# Mutating a nanobody against a HIT family protein

A glutamate on a loop of the target, ringed by polar side chains from the starting nanobody, is the landmark of this site. The target is a HIT family protein from Salinisphaera sp. All structures and outcomes here are computed predictions, and none comes from an experiment.

Target sequence: MTPPVRIAPIVLYPEPTPMDINEQLLADCHMLGSLERASVLLHRNASVGWLILVVDTAAIDWHQLDDDEHARVAAQVRALSRFVANEFEADKLNVATLGNQVAQMHIHIIARHRNDPCWPRPVWGNLDQSSDYSATMIATLRDRLVGELGLETAGLA

Starting nanobody: EVQLVESGGGLVQAGGSLRLSCAASGSIDFIWRMGWYRQAPGKQRVVVASINHFGSIKYSNSVKGRFTISRDNAKNTVYLQMNSLKPEDTAVYYCWLRDYGGGDYWGQGTQVTVSS

Structure prediction before any mutation:
Amino acid sequence: MTPPVRIAPIVLYPEPTPMDINEQLLADCHMLGSLERASVLLHRNASVGWLILVVDTAAIDWHQLDDDEHARVAAQVRALSRFVANEFEADKLNVATLGNQVAQMHIHIIARHRNDPCWPRPVWGNLDQSSDYSATMIATLRDRLVGELGLETAGLA
Amino acid sequence: EVQLVESGGGLVQAGGSLRLSCAASGSIDFIWRMGWYRQAPGKQRVVVASINHFGSIKYSNSVKGRFTISRDNAKNTVYLQMNSLKPEDTAVYYCWLRDYGGGDYWGQGTQVTVSS
Repeated sequence: MTPPVRIAPIVLYPEPTPMDINEQLLADCHMLGSLERASVLLHRNASVGWLILVVDTAAIDWHQLDDDEHARVAAQVRALSRFVANEFEADKLNVATLGNQVAQMHIHIIARHRNDPCWPRPVWGNLDQSSDYSATMIATLRDRLVGELGLETAGLA
Repeated sequence: EVQLVESGGGLVQAGGSLRLSCAASGSIDFIWRMGWYRQAPGKQRVVVASINHFGSIKYSNSVKGRFTISRDNAKNTVYLQMNSLKPEDTAVYYCWLRDYGGGDYWGQGTQVTVSS
């Protein structure tokens, strides 16, 4: 465990506060960081590469986003999809929003491989429990997201 | 320290089969990719096949359709099933592992000899 980094104390504008994220999503995932009015999570099941974009919005479904929110979220999903496809060397992506158990708007971006544990089925209901990611893997993914997408990681270890 | 232990090499007649295994042990954080390289006498070491943690597979053109790579993540083990072997497959086969941080690790090599 490394000692905490000293953070510069001076802020000319209010810092954005982290959004509240549903407890079930935090139980199932690692918090990687934030994009504009959104959070990026990594699902703990390391048998598939599975990111989740949690949108800081009162909307619970795609059609309820106003035009500006819709355009922003679509751009974020596209950028994350490119990252997921390249980083995990996906054969295909599954990009989906379900929301039947957790109403907070979140979009799954899942790297699929023809020899993954449940191909060609969707991951829901078809994945066994697997090992989690290591701390080093999580930190490296976080760093690459910072570099490629401008992910913000303030307040994360 | 990471150790890679290969097994399964040997002498086989053309048209035959061999199965190579490589088990990784030691201080491995997260295995990103495992695979096999080979080096024929007087030649450079070249990739044969590799598989990442999530199951993404790459084969060299010279082995596609004849060799099959697979991985058991729970055992940190990679396998290479080599069918329809040809004399030009004769080489020392090296297990290779890349952790997610970018470190490369190599096995000691196992000889595969395919007689005509």

Numbering runs sequentially along each chain, without an antibody scheme. Each mutant is made from, and compared with, the best design so far, called the template.

## F54→V

In the binder's CDR2, F54 nestles among target residues S47, V48, G49, F88, H113 and Y133, and its backbone hydrogen-bonds to H113. The prediction marks F54→V as strongly affinity-reducing. No reliable bound arrangement emerges. Valine is probably too short to fill the space the ring occupies.

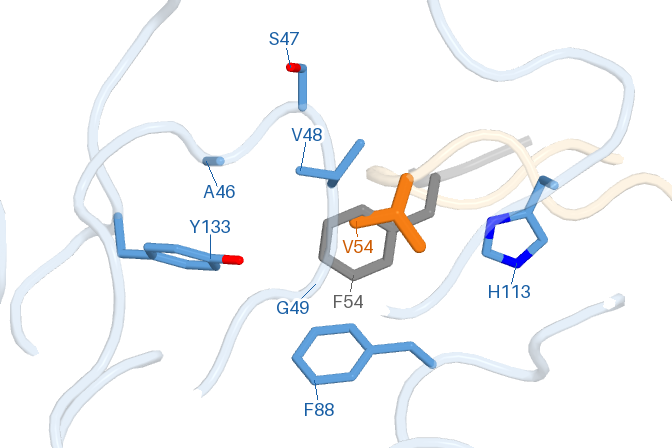
F54→V near target V48, F88, H113 and Y133, with the old side chain gray, the new one orange and target residues blue. Here and below, any dashes link polar atoms that lie close in one sampled model; the description keeps to bonds found in a majority of the models.

## G55→D

Binder G55 hydrogen-bonds through its backbone to target N115. Predicted binding strength for G55→D seems lower than for the template. Aspartate keeps the bond and rests against N115, while binder W32 gains contact with target M137. These contacts do not explain the decline, though a charge may be unwelcome here.

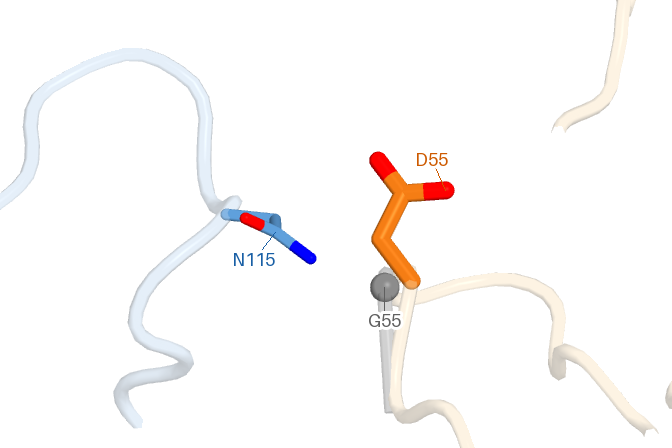
G55→D beside target N115.

## S56→T

Binder S56 hydrogen-bonds to the landmark glutamate, target E89. Set against the template, the S56→T mutant is predicted to bind more weakly. Threonine touches E89 and bonds to its backbone and to target H113, while binder Y100 loses its bond to target R144. The added methyl may steer the hydroxyl away from a better partner, the E89 carboxylate.

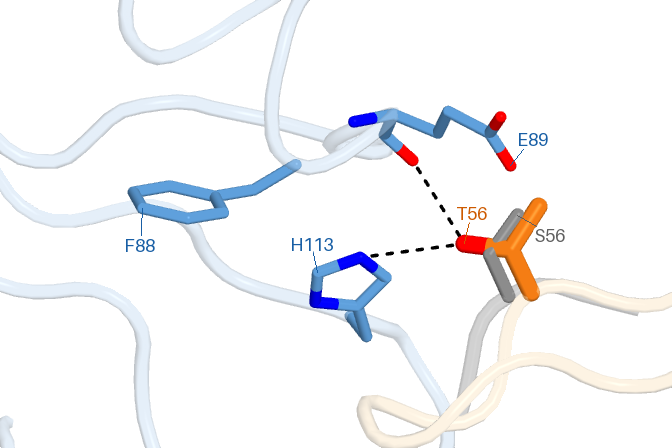
S56→T with target F88, E89 and H113.

## W32→Y

In CDR1, binder W32 lies against target F88. In the modelled complex, W32→Y binds far less favorably than the template. The mutant cannot be placed with confidence, so its contacts are unknown. The position likely needs the breadth of tryptophan's double ring, which tyrosine lacks.

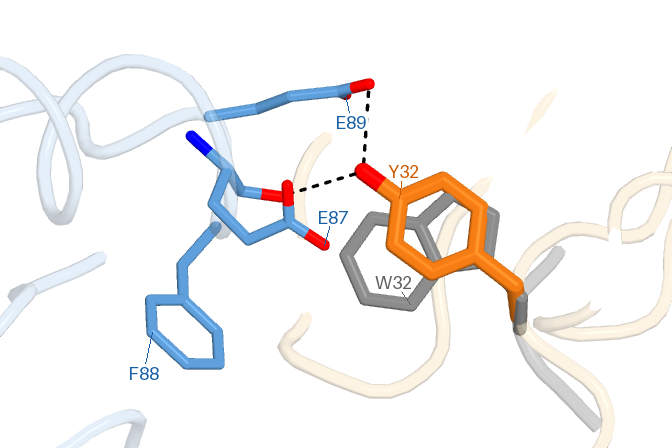
W32→Y with target E87, F88 and E89.

## Y100→Q

In CDR3, binder Y100 hydrogen-bonds to target E87 and R144 and covers M137, T140 and L141 on a target helix. Y100→Q is predicted to make binding weaker. Glutamine retains only the contact with M137, which binder W32 now also touches. A flexible amide seems a poor substitute for a ring that offers both packing and a hydroxyl.

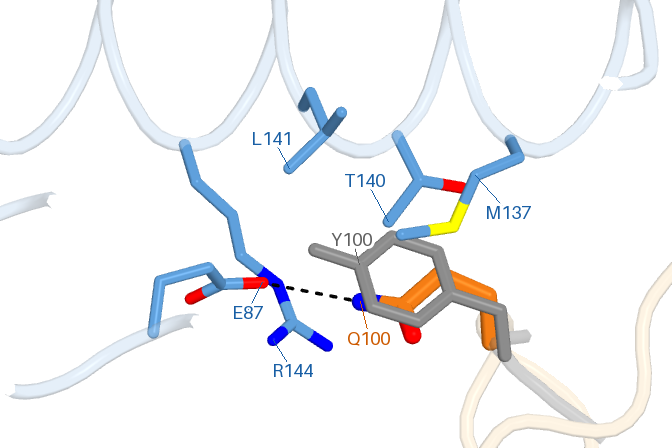
Y100→Q with target E87, M137, T140, L141 and R144.

## N52→M

Binder N52, in CDR2, hydrogen-bonds to target E89. The computed affinity of N52→M is an improvement over the template. Methionine gives up that bond and settles against target F88 and E89, and binder Y100 loses its bond to target R144. Burying nonpolar surface beside F88 probably outweighs both losses. This mutant becomes the template.

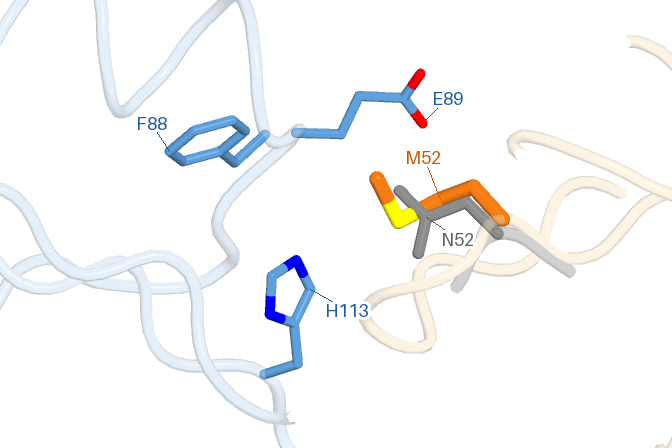
N52→M with target F88, E89 and H113.

## D29→Y

Binder D29, in CDR1, hydrogen-bonds to target S134 and T136 and leans on T136. D29→Y is predicted to be affinity-reducing. Tyrosine still touches T136, but bonds only through its backbone, to S134. A short carboxylate probably suits these target hydroxyls better than a bulky ring does.

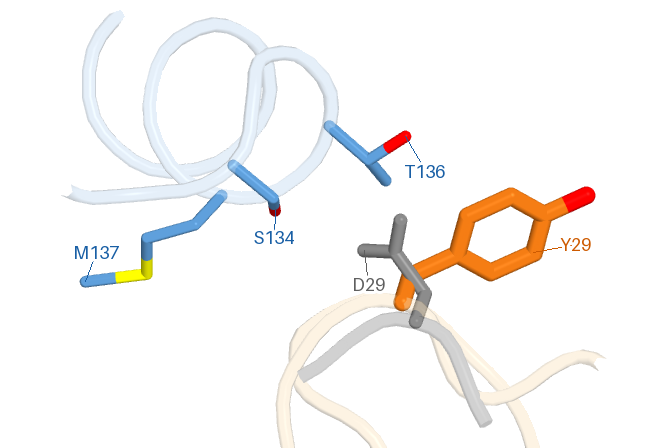
D29→Y with target S134, T136 and M137.

## H53→Y

Binder H53, in CDR2, hydrogen-bonds to the backbone of target A46. Modelled binding strength for H53→Y appears higher than for the template. Tyrosine preserves the bond and also presses against A46, so the gain plausibly comes from the larger ring's added contact. The mutation is carried forward alongside M52.

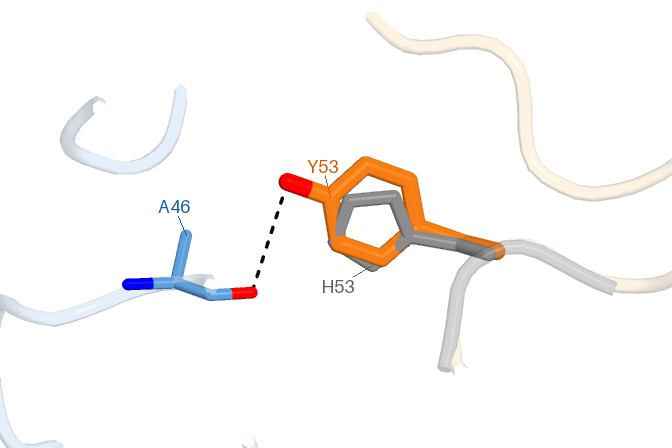
H53→Y beside target A46.

## F30→N

Binder F30, in CDR1, rests on target Y133 and M137. Compared with the template, the F30→N mutant is expected to bind more tightly. Asparagine sits against target T136 and M137, and its neighbors adjust. Binder W32 reaches target M137, and binder Y53 loses its bond to target A46. Binder D29 shifts its packing from target T136 to S134, which it now bonds through its backbone instead of its side chain.

The smaller residue may let the loop seat better, although no single contact accounts for the gain. N30 joins the template.

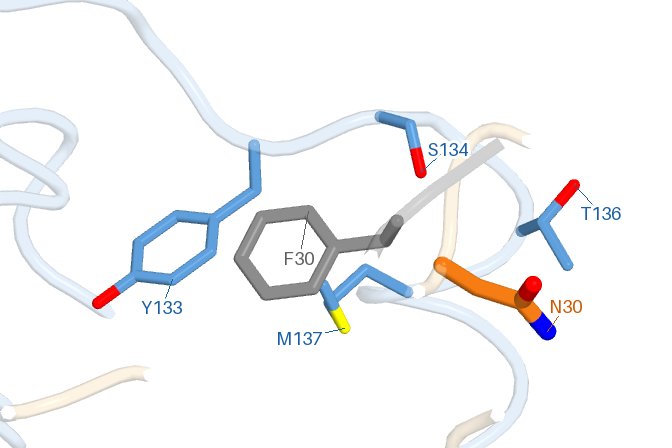
F30→N with target Y133, S134, T136 and M137.

## Y100→L

Binder Y100 now hydrogen-bonds to target E87 and lies across E87, M137, T140 and L141. In the computed complex, Y100→L binds much less favorably than the template. Leucine keeps the contacts with M137, T140 and L141 and adds a backbone bond to target R144, but loses E87 entirely. Hydrophobic packing without the reach to E87 appears insufficient.

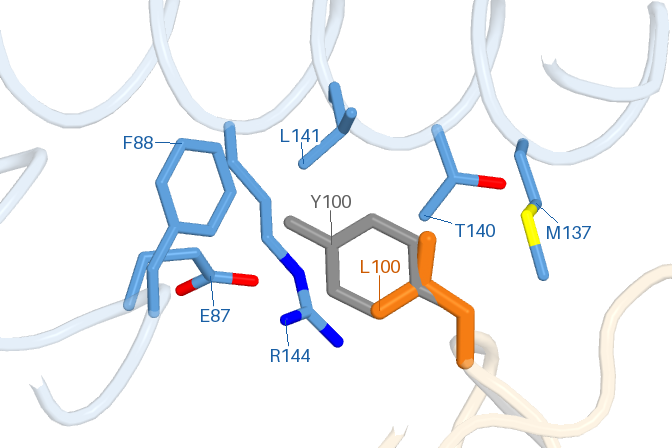
Y100→L with target E87, M137, T140, L141 and R144.

## D29→K

In the current template, binder D29 touches target S134, bonds to it through its backbone, and hydrogen-bonds to target T136. D29→K is predicted to make binding much weaker. Only the backbone bond survives. Lysine's charged amine cannot accept a hydrogen bond, and positive charge may be poorly suited to the start of the target helix.

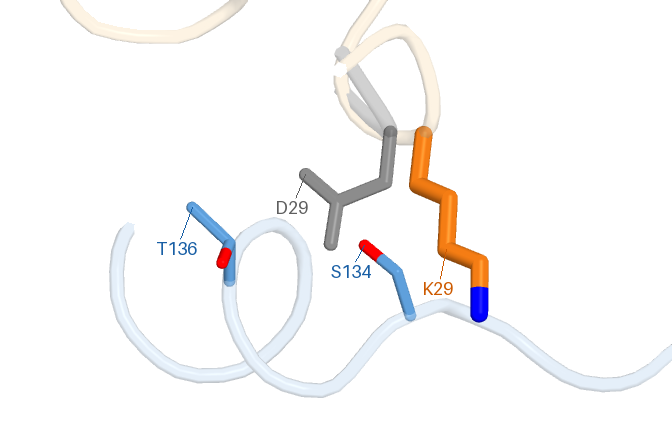
D29→K with target S134 and T136.

## D29→F

Phenylalanine replaces the same binder aspartate, which contacts target S134 and T136. The predicted affinity of D29→F is a decline from the template. The backbone bond to S134 is all that remains here, and binder Y53 loses contact with target A46. The likely problem is a ring with no polar group to offer T136.

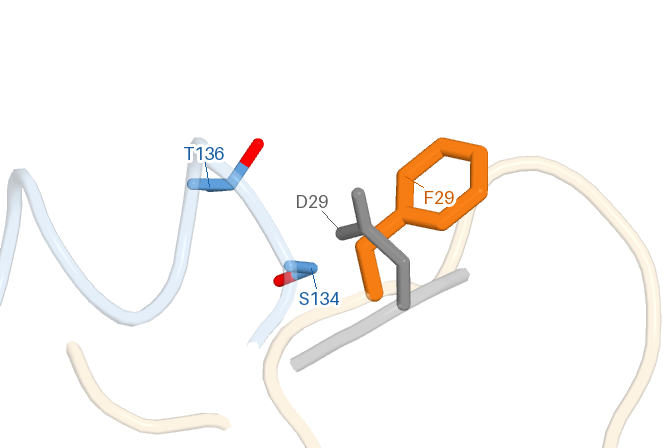
D29→F with target S134 and T136.

## Y100→E

Glutamate replaces binder Y100, which spans target E87, M137, T140 and L141. The prediction classes Y100→E as strongly affinity-reducing. No trustworthy placement of the nanobody results. A carboxylate here would probably repel E87 and be costly to bury against the nonpolar M137 and L141.

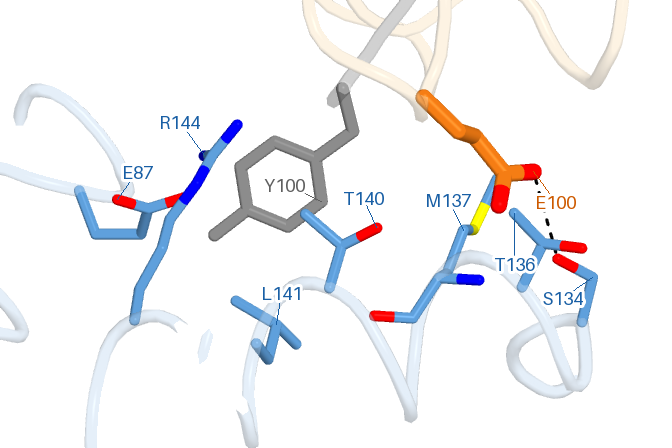
Y100→E with target E87, M137, T140, L141 and R144.

## G55→L

Leucine adds a side chain at binder G55, whose backbone bonds to target N115. Computed binding strength for G55→L seems about level with the template. Leucine keeps the bond and touches N115. Binder F54 regains a backbone bond to target H113, while binder S56 loses packing against target E89. These changes may offset each other, and the tolerance of leucine suggests that aspartate's problem is charge more than size. The template keeps glycine.

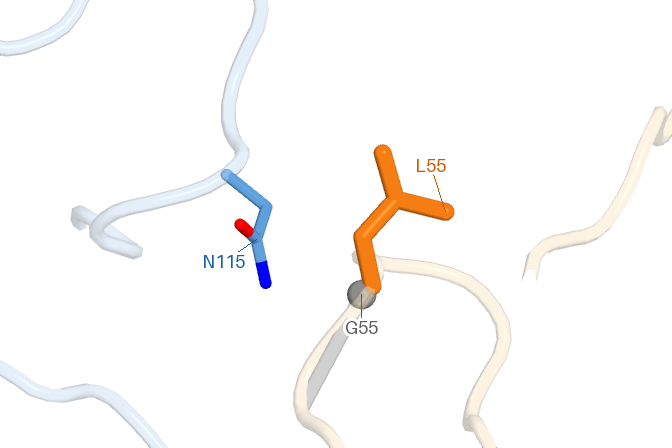
G55→L beside target N115.

## D29→W

Tryptophan replaces binder D29, the partner of target S134 and T136. Against the template, the D29→W mutant is predicted to bind more weakly. It holds only the backbone bond to S134. Every replacement tried here loses the hydrogen bond to T136, which suggests that this bond is what makes aspartate useful.

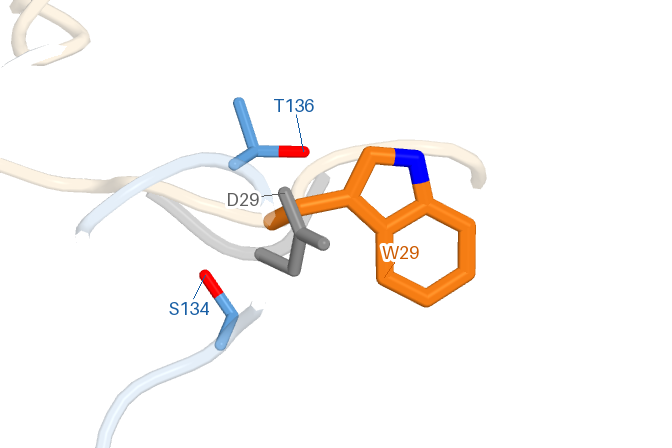
D29→W with target S134 and T136.

## What the target wants from a binder

The best design combines F30→N, N52→M and H53→Y. It is predicted to bind far better than the starting nanobody, and its interface is modelled with confidence.

Final nanobody: EVQLVESGGGLVQAGGSLRLSCAASGSIDNIWRMGWYRQAPGKQRVVVASIMYFGSIKYSNSVKGRFTISRDNAKNTVYLQMNSLKPEDTAVYYCWLRDYGGGDYWGQGTQVTVSS

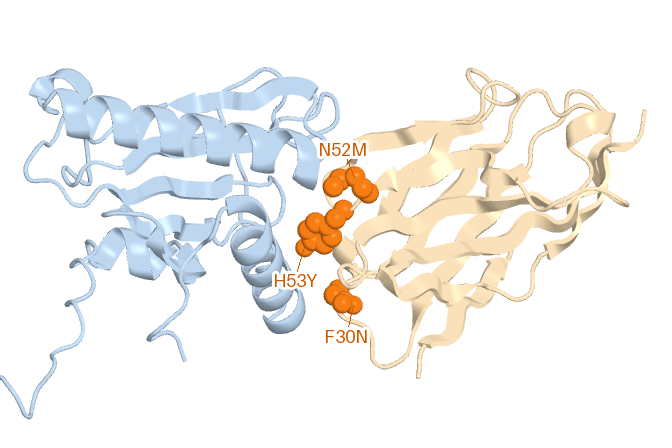
The final complex, with the target pale blue, the binder pale orange and the side chains that differ from the start as orange spheres.

The predictions favor a hydrophobic core around target F88, built from the rings of binder W32 and F54 and the flexible M52. They also favor tyrosine at binder position 53, which ends up against target A46, Y133 and M137, and at position 100, where it bonds to target E87 while covering M137, T140 and L141.

Around that core, they favor compact polar side chains on the binder: D29 for target S134 and T136, N30 beside target T136 and M137, and S56 for target E89. Binder R33 keeps a salt bridge to E89, but no mutant tests its importance. Binder position 55 accepts glycine or leucine.

The predictions argue against smaller side chains at binder positions 32 and 54, replacing the tyrosine at 100, a ring or positive charge at 29, an acid at 55, and branching at 56.